# A minibinder against a fungal enterotoxin-like protein

The target was a protein from the Colletotrichum gloeosporioides species complex, annotated as cholera enterotoxin subunit A2; the sequence may represent only one domain.

Target sequence: MLGGFLPKGQASFGLQNPDTSLFNHMKGTRSIGSRDEDGYVSTSSSEAVAATFVYGKPSAFVYKIHVTPNLIDTVGTLGKYSEFDEEGEFAALGGIKFEQIVSWRPLNGRYLGKSIRNKNFDKEKYGLAVNGGVQYQLAGFPPDHEAWGEEPWKSHKPSKRDIGKKPGSVLIF

Starting binder, 66 residues: QDDNVRYMNAENAKMTSKALERRQKIVKSLRKEFEKKYGKDQSEEAFLRYVLEEFEKRGLGKILKQ

Backbone model:
């Protein structure tokens, strides 16, 4: 039925090439200014954590999804330049397909309903898929950022040619 | 298995890593309290319901909307 969850840059602004910088995604408070162009959808390892985002709403859902290679370990990728020390977010580059959603449960105010299986979950396509883990080429630090002078990011620094094009380096699948 | 799944919602999809970390820290604290009260052999369902109950009791929904 629905197309899953799209990142803000695609859903709200129709961008064909949303921002693929995980650094900018992490900064999402706007001091850097690409939140509206964000190419990532945030996910959590914890159902309880996800539930806290919609607690108290009159009609909401908590979704359980199967991982795919476009789910990137945010803290692991940014390393010491992450402003957060909790390991928990995997950011889905390009979003979540409806067919990778396993189930959902309603959360209405404080009432937590039973899990409802997604009959459209494509187990054949997604059942053996793995997350992308750490992807240093997706760190996306600003061009003059000190991280590009040190490993592990130094080996993954975008070339001048890649900077002049849409970040084709974003394609990990 | 747990490594093969993740959780989210429409609000999760919009949230910053900072907002996520705030919730992770609170939930981590609540897990320690839950285990102290009820032991470590409780189901994840029991823990989830405990978290929601404590959010109501402590008014954490209002606090986190800031």
């Amino acid at each position: 039925m629905l197309g899953g969850f799209l990142p803000k840059g695609q859903a709200s602004f129709g961008l064909q090439n949303p921002d693929t910088s995980l650094f900018n995604h992490m900064k999402g408070t706007r001091s850097i200014g690409s939140r509206d162009e964000d190419g990532y959808v945030s996910t959590s390892s914890s159902e309880a954590v996800a539930a806290t985002f919609v607690y108290g709403k009159p009609s909401a859902f908590v979704y359980k999804i199967h991982v795919t290679p476009n789910l990137i370990d945010t803290v692991g990728t940014l390393g010491k330049y992450s402003e957060f020390d909790e390991e928990g977010e995997f950011a889905a580059l390009g979003g979540i397909k409806f067919e990778q959603i396993v189930s959902w449960r309603p959360l209405n105010g404080r009432y937590l309903g039973k899990s409802i299986r997604n009959k459209n979950f494509d187990k054949e396509k997604y059942g053996l898929a793995v997350n992308g883990g750490v992807q240093y080429q997706l760190a996306g630090f600003p061009p003059d950022h000190e991280a590009w002078g040190e490993e592990p990011w130094k080996s993954h620094k975008p070339s001048k040619r890649d900077i002049g094009k849409k970040p084709g380096s974003v394609l990990i699948f | 298995q747990d490594d093969n799944v993740r959780y989210m919602n429409a609000e999760n999809a919009k949230m910053t890593s900072k907002a996520l970390e705030r919730r992770q820290k609170i939930v981590k604290s609540l897990r320690k309290e839950f285990e102290k009260k009820y032991g470590k052999d409780q189901s994840e369902e029991a823990f989830l319901r405990y978290v929601l109950e404590e959010f109501e009791k402590r008014g954490l929904g209002k606090i986190l909307k800031q």

The site spanned the target's strands around Ser42 and Ile65, the helix from Glu47 to Val54, an acidic loop from Asp85 to Glu89, and a flank bearing Arg105 and Leu112. The binder met it with a short strand, a loop and two helices. All structures and outcomes here were computed predictions, unverified by experiment.

## The helices and the strand

Phenylalanine in place of Leu48 and tyrosine in place of Phe55, both in the binder's second helix, greatly weakened predicted binding. The new Phe48 still met the target's Glu47, Ala48 and Leu112, and the new tyrosine its Thr52 and Tyr55. The binder's Leu52 lost the target's Leu107, so the added bulk may have displaced the helix. The starting binder remained the working design.

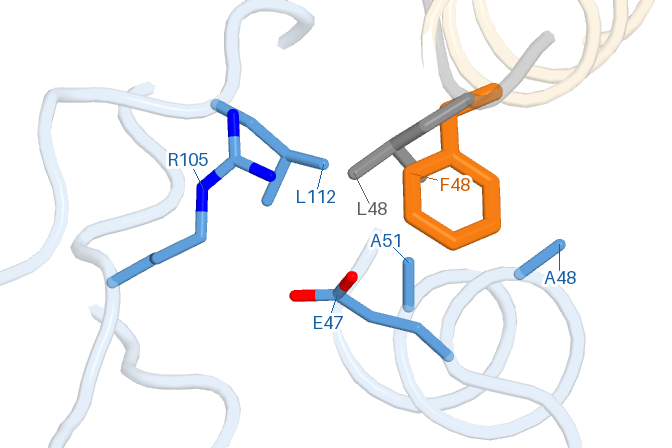
Phenylalanine in place of Leu48 near the target's Glu47, Ala48 and Leu112, with the old side chain gray, the new one orange and target residues blue. In every panel, a dashed line is a polar contact in that particular model; the text counts only contacts that most of the models share.

Once the first helix carried aspartate in place of Ser17, isoleucine in place of Ala19 and phenylalanine in place of Arg23, the modelled interaction was severely undermined. Ile19 and Phe23 both lay against the target's Phe53, but Asp17 lost serine's contact with the target's Met26 and its hydrogen bond to Glu89. A carboxylate probably suited that acidic neighborhood poorly.

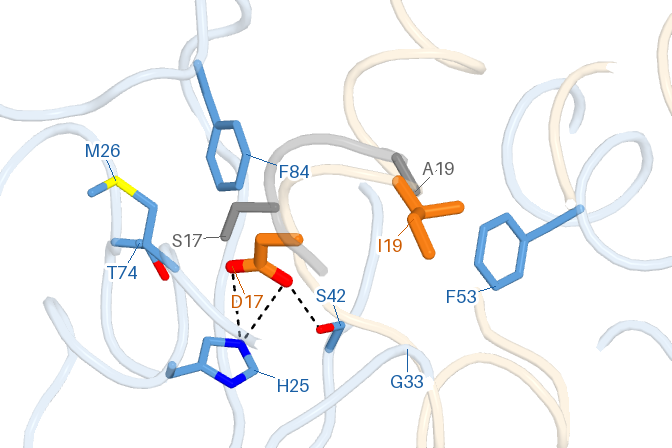
Aspartate in place of Ser17 and isoleucine in place of Ala19, with the target's Met26, Phe53 and Phe84.

For the variant with glutamine in place of the strand's Arg6 and lysine in place of Arg23, predicted binding was worse. Lys23 kept arginine's partners. Gln6 still hydrogen-bonded to the target's Thr43, but lost the bond to Gly88 and side-chain contact with Ile65 and Val67, suggesting a less well filled pocket.

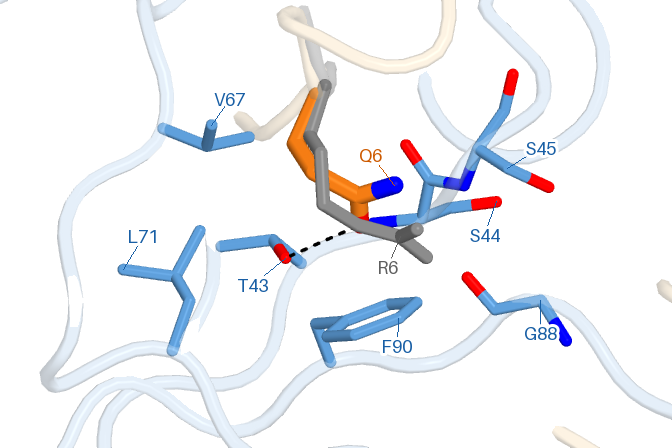
Glutamine in place of Arg6, with the target's Thr43, Val67, Gly88 and Phe90.

The variant with serine in place of Asp3, leucine in place of Ala19 and tryptophan in place of Phe47 was dropped, its predicted binding being poorer. Ser3 had no lasting partner, though aspartate had only grazed the target. Leu19 gained the target's Ile32 and Phe53, and Trp47 still rested on its Ala48. These contacts did not explain the decline.

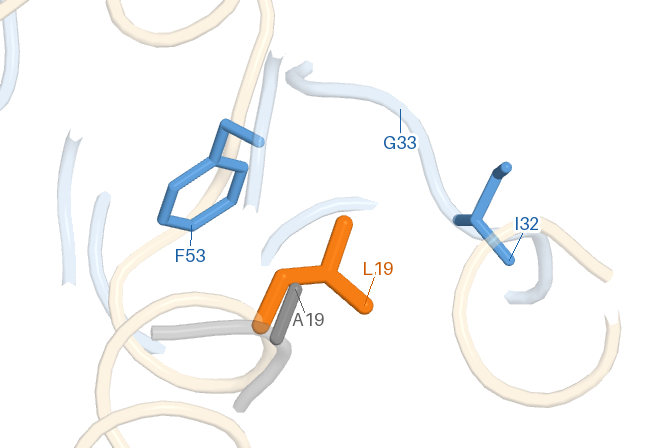
Leucine in place of Ala19, with the target's Ile32, Gly33 and Phe53.

With tyrosine in place of Arg23, isoleucine in place of Glu45 and arginine in place of Glu56, predicted binding worsened sharply, and the binder could not be placed reliably. The two glutamates of the second helix had formed salt bridges with the target's Arg105 and Arg110, respectively. Removing both, and reversing one charge, plausibly cost that helix its hold.

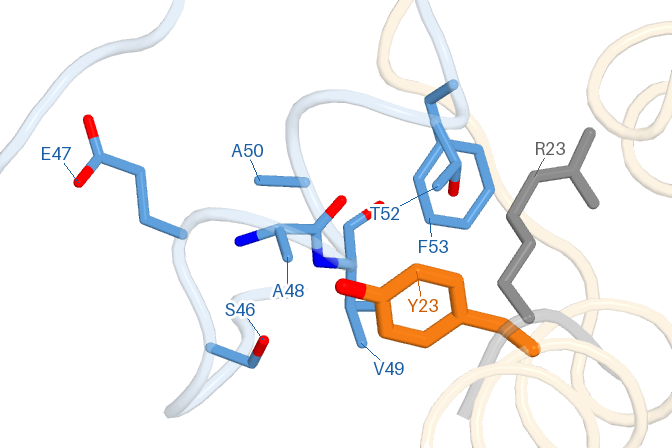
Tyrosine in place of Arg23, overlaid on the earlier design's pose, with the target's Val49, Thr52 and Phe53.

## The strand, the loop and the Phe53 face

Isoleucine in place of the strand's Met8 and arginine in place of the first helix's Lys18 strengthened predicted binding. Ile8 kept its backbone bond to the target's Tyr63 and contact with Phe5, exchanging Thr43 and Ile65 for Val41. Arg18 added a hydrogen bond to the backbone of the target's Lys27 and a salt bridge with Glu83. Either isoleucine's preference for strands or arginine's broader hydrogen bonding could have helped. This became the working design.

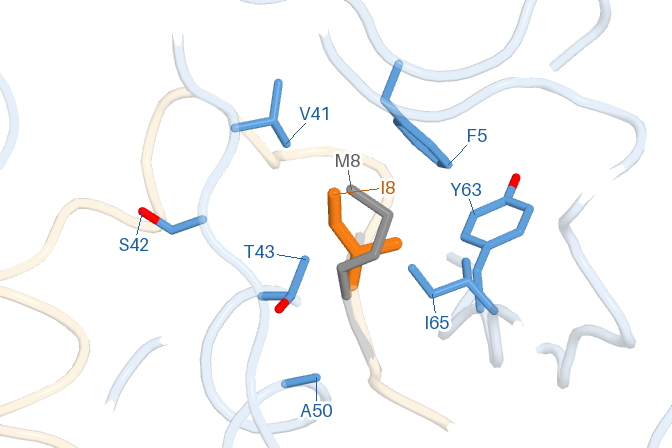
Isoleucine in place of Met8, with the target's Phe5, Val41, Tyr63 and Ile65.

With methionine in place of Tyr7, isoleucine in place of Glu21 and arginine in place of Glu56, the modelled interaction was weakened. Met7 lost the target's Ser45. Ile21 escaped the like charges of the acidic loop but surrendered hydrogen bonds to its backbone. Arg56 lost the bonds to the target's Tyr55 and turned attraction to Arg110 into likely repulsion.

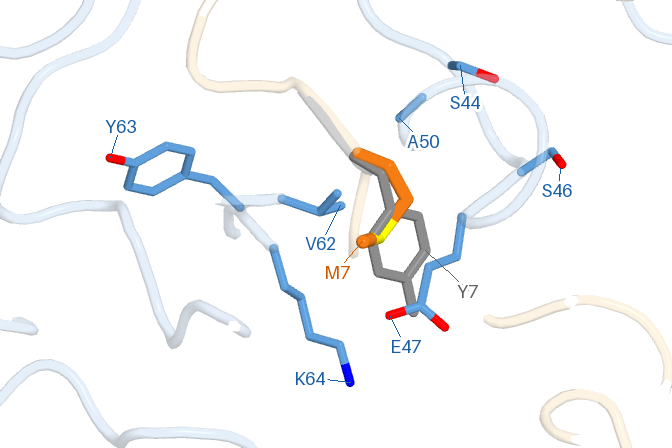
Methionine in place of Tyr7, with the target's Ser44, Ser46, Glu47 and Lys64.

For the variant with leucine in place of Asn12, glutamine in place of Met15 and histidine in place of Arg23, predicted binding was better. In the binder's loop, Asn12 had touched only the target's Val41, whereas Leu12 nestled among Ser42, Thr43, Ala50 and Phe53. Gln15 kept a backbone bond to the target's Ser42, and His23 a hydrogen bond to Thr52. Burial of the leucine was a plausible cause, though not isolated. All three mutations entered the working design.

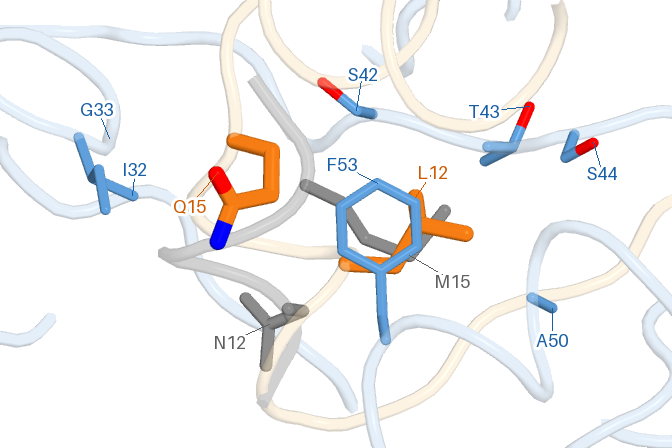
Leucine in place of Asn12 and glutamine in place of Met15, with the target's Ser42, Thr43, Ala50 and Phe53.

The variant with serine in place of Thr16, valine in place of Leu20 and alanine in place of Gln24 brought no clear predicted gain or loss, and was not kept. Ser16 only brushed the target around Gly28, Val20 lost the target's Phe53 and Glu89, and Ala24 lost its Val49. These contacts were apparently dispensable.

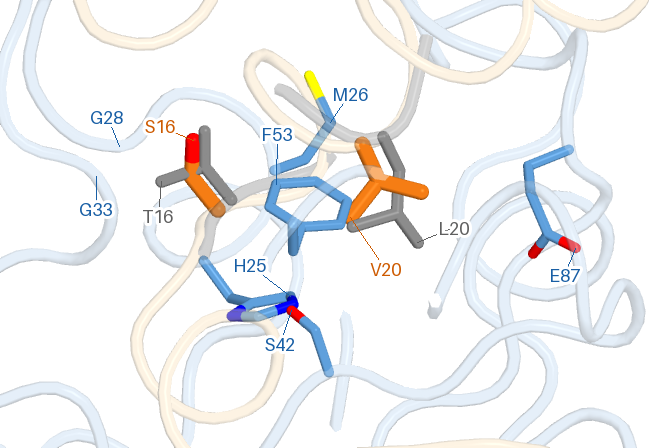
Serine in place of Thr16 and valine in place of Leu20, with the target's Gly28, Phe53 and Glu87.

With arginine in place of Glu11, alanine in place of His23 and isoleucine in place of Leu52, predicted binding worsened. In the loop, Arg11 gained a bond to the backbone of the target's Phe53 but faced Lys57 with a like charge instead of a salt bridge. Ala23 lost the target's Thr52. Ile52 added the target's Tyr55 and Arg110, evidently without compensating.

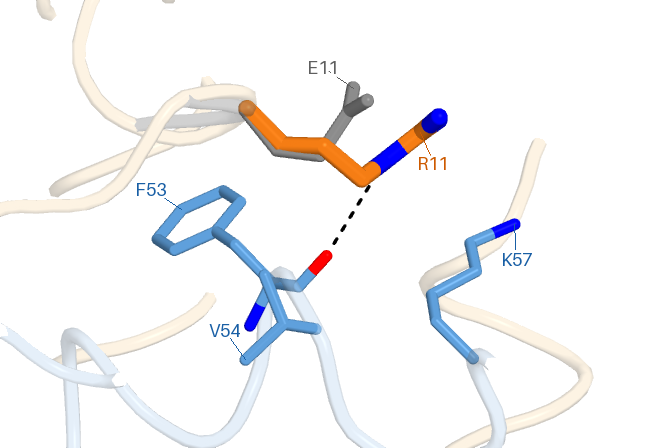
Arginine in place of Glu11, with the target's Phe53, Val54 and Lys57.

## The strand pocket and the nonpolar patches

Glutamine in place of Tyr7 and serine in place of Leu52 greatly weakened predicted binding, leaving the binder's position uncertain. Tyr7 had covered the target's Ser45 to Glu47 and Lys64, while Leu52 had lain against Leu107 and Leu112. Smaller polar side chains probably stripped nonpolar surface from the strand and second helix at once.

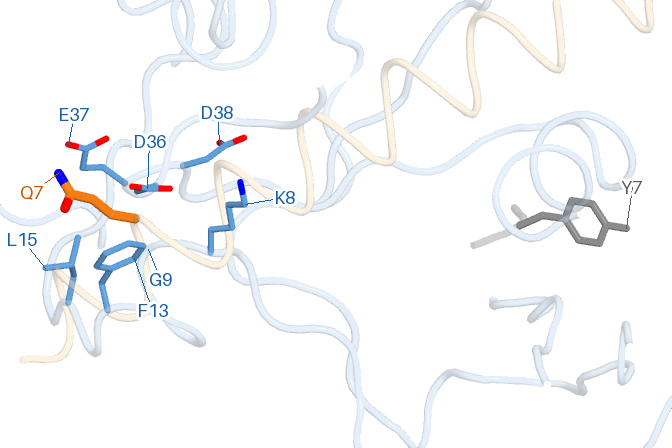
Glutamine in place of Tyr7, overlaid on the earlier design's pose, with the target's Lys8, Phe13, Leu15 and Glu37.

Once histidine stood in place of Arg6 and alanine in place of Gln24, the modelled interaction was about preserved, and the working design stayed unchanged. His6 lacked arginine's salt bridge with the target's Glu87 but, unlike glutamine earlier, kept side-chain contact with Ile65 and Val67. Filling the pocket may have mattered more than charge. Ala24 touched only the target's Glu87.

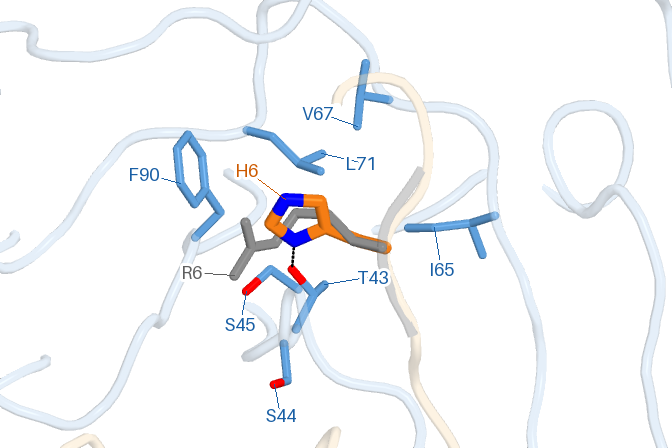
Histidine in place of Arg6, with the target's Thr43, Ile65, Val67 and Phe90.

For the variant with serine in place of the loop's Asn9 and alanine in place of Leu20, predicted binding was worse. Ser9 kept the hydrogen bond to the backbone of the target's Ala50, although the nearby binder residue Glu11 lost some contact with Val54 and Lys57. Ala20 retained only the target's Glu87, as the tolerated valine had, so its partners alone did not account for the difference.

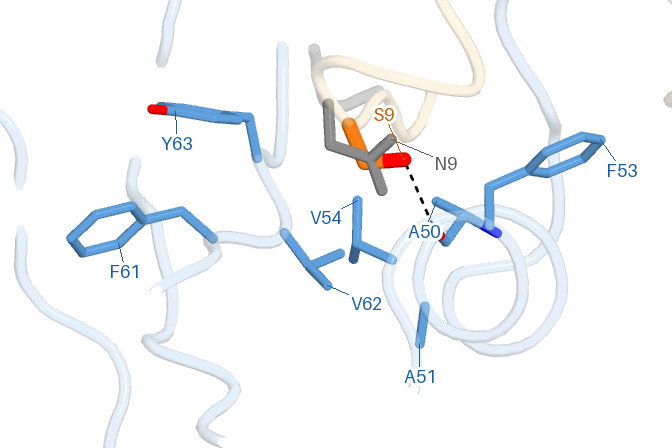
Serine in place of Asn9, with the target's Ala50, Phe53 and Val54.

The variant with phenylalanine in place of Asn9, tyrosine in place of Thr16 and tyrosine in place of Val27 was dropped, with far poorer predicted binding and no dependable bound structure. The original side chains had sat against the target's Val54, Gly28 and the Ala48–Val49 pair, respectively. Aromatic rings may have been too large for these spaces.

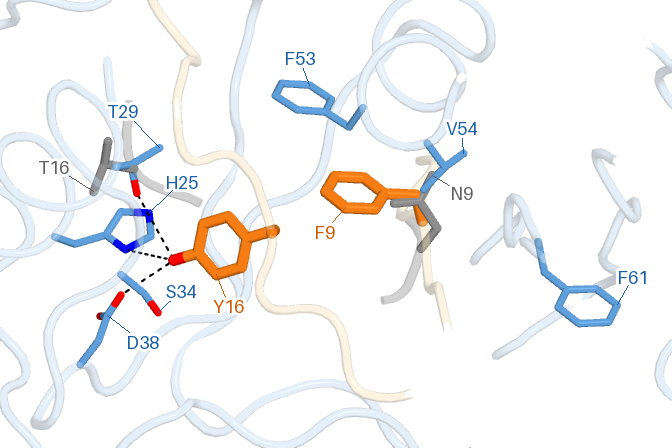
Phenylalanine in place of Asn9 and tyrosine in place of Thr16, with the target's Thr29, Ser34, Phe53 and Val54.

With alanine in place of both Leu20 and Leu48, predicted binding worsened. Ala20 only skimmed the target's Phe53 and Glu87, and the binder's new Ala48 lost the target's Glu47 and Leu112. A methyl group probably buried too little surface at one or both positions.

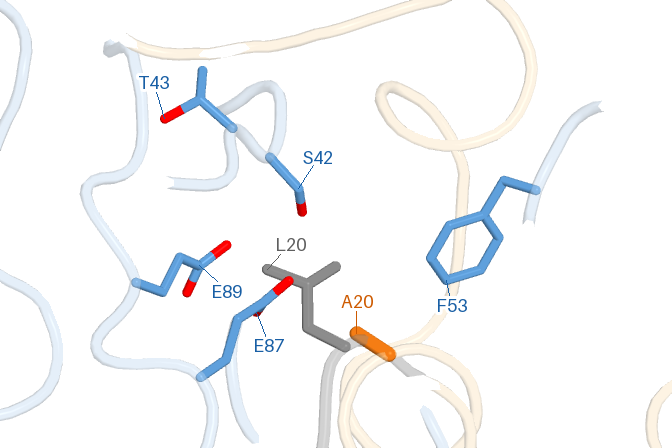
Alanine in place of Leu20, with the target's Phe53, Glu87 and Glu89.

Histidine in place of Arg6 and serine in place of Thr16 left predicted binding essentially unchanged, and neither was adopted. His6 again occupied the pocket and hydrogen-bonded to the target's Thr43, while Ser16 traded the target's Gly28 for bonds to the Ile32 backbone. Both seemed adequate substitutes.

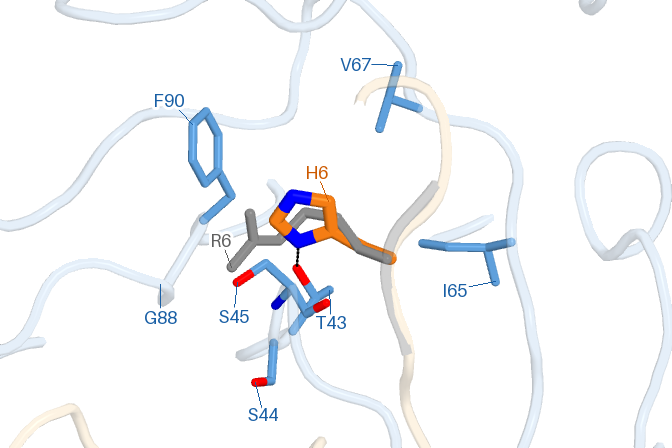
Histidine in place of Arg6, with the target's Thr43, Ser45, Ile65 and Phe90.

## The interface as a whole

The best design carried Ile8, Leu12, Gln15, Arg18 and His23. Its interface was modelled with confidence, and its predicted binding far exceeded that of the starting binder.

Final binder: QDDNVRYINAELAKQTSRALERHQKIVKSLRKEFEKKYGKDQSEEAFLRYVLEEFEKRGLGKILKQ

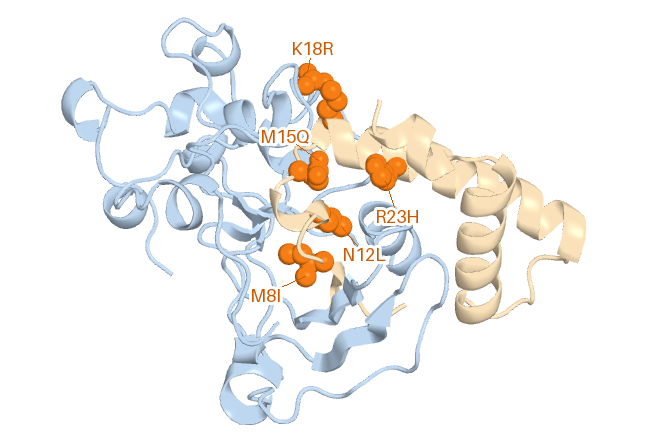
The final complex, with the target pale blue, the binder pale orange and side chains that differ from the start as orange spheres.

Most mutations were tested together, so preferences at single positions remained inferences. The predictions favored a binder strand bonded to the target's backbone at Ser44, Tyr63, Ile65 and Val67, with arginine or histidine filling the pocket at position 6, tyrosine at 7 and isoleucine at 8. Around the target's Thr52 and Phe53, they favored leucine at binder position 12, leucine or valine at 20, and a hydrogen-bonding histidine at 23. Binder positions 48 and 52 suited leucines facing the target's Leu112.

The favored charges were glutamates at binder positions 11, 45 and 56, opposite the target's Lys57, Arg105 and Arg110, and arginine at 18 near the acidic loop. The predictions argued against reversing the charge at 11 or 56, placing an acid at 17, enlarging Ala19, trimming the helical leucines to alanine or serine, and crowding aromatic rings into positions 9, 16, 27 and 48.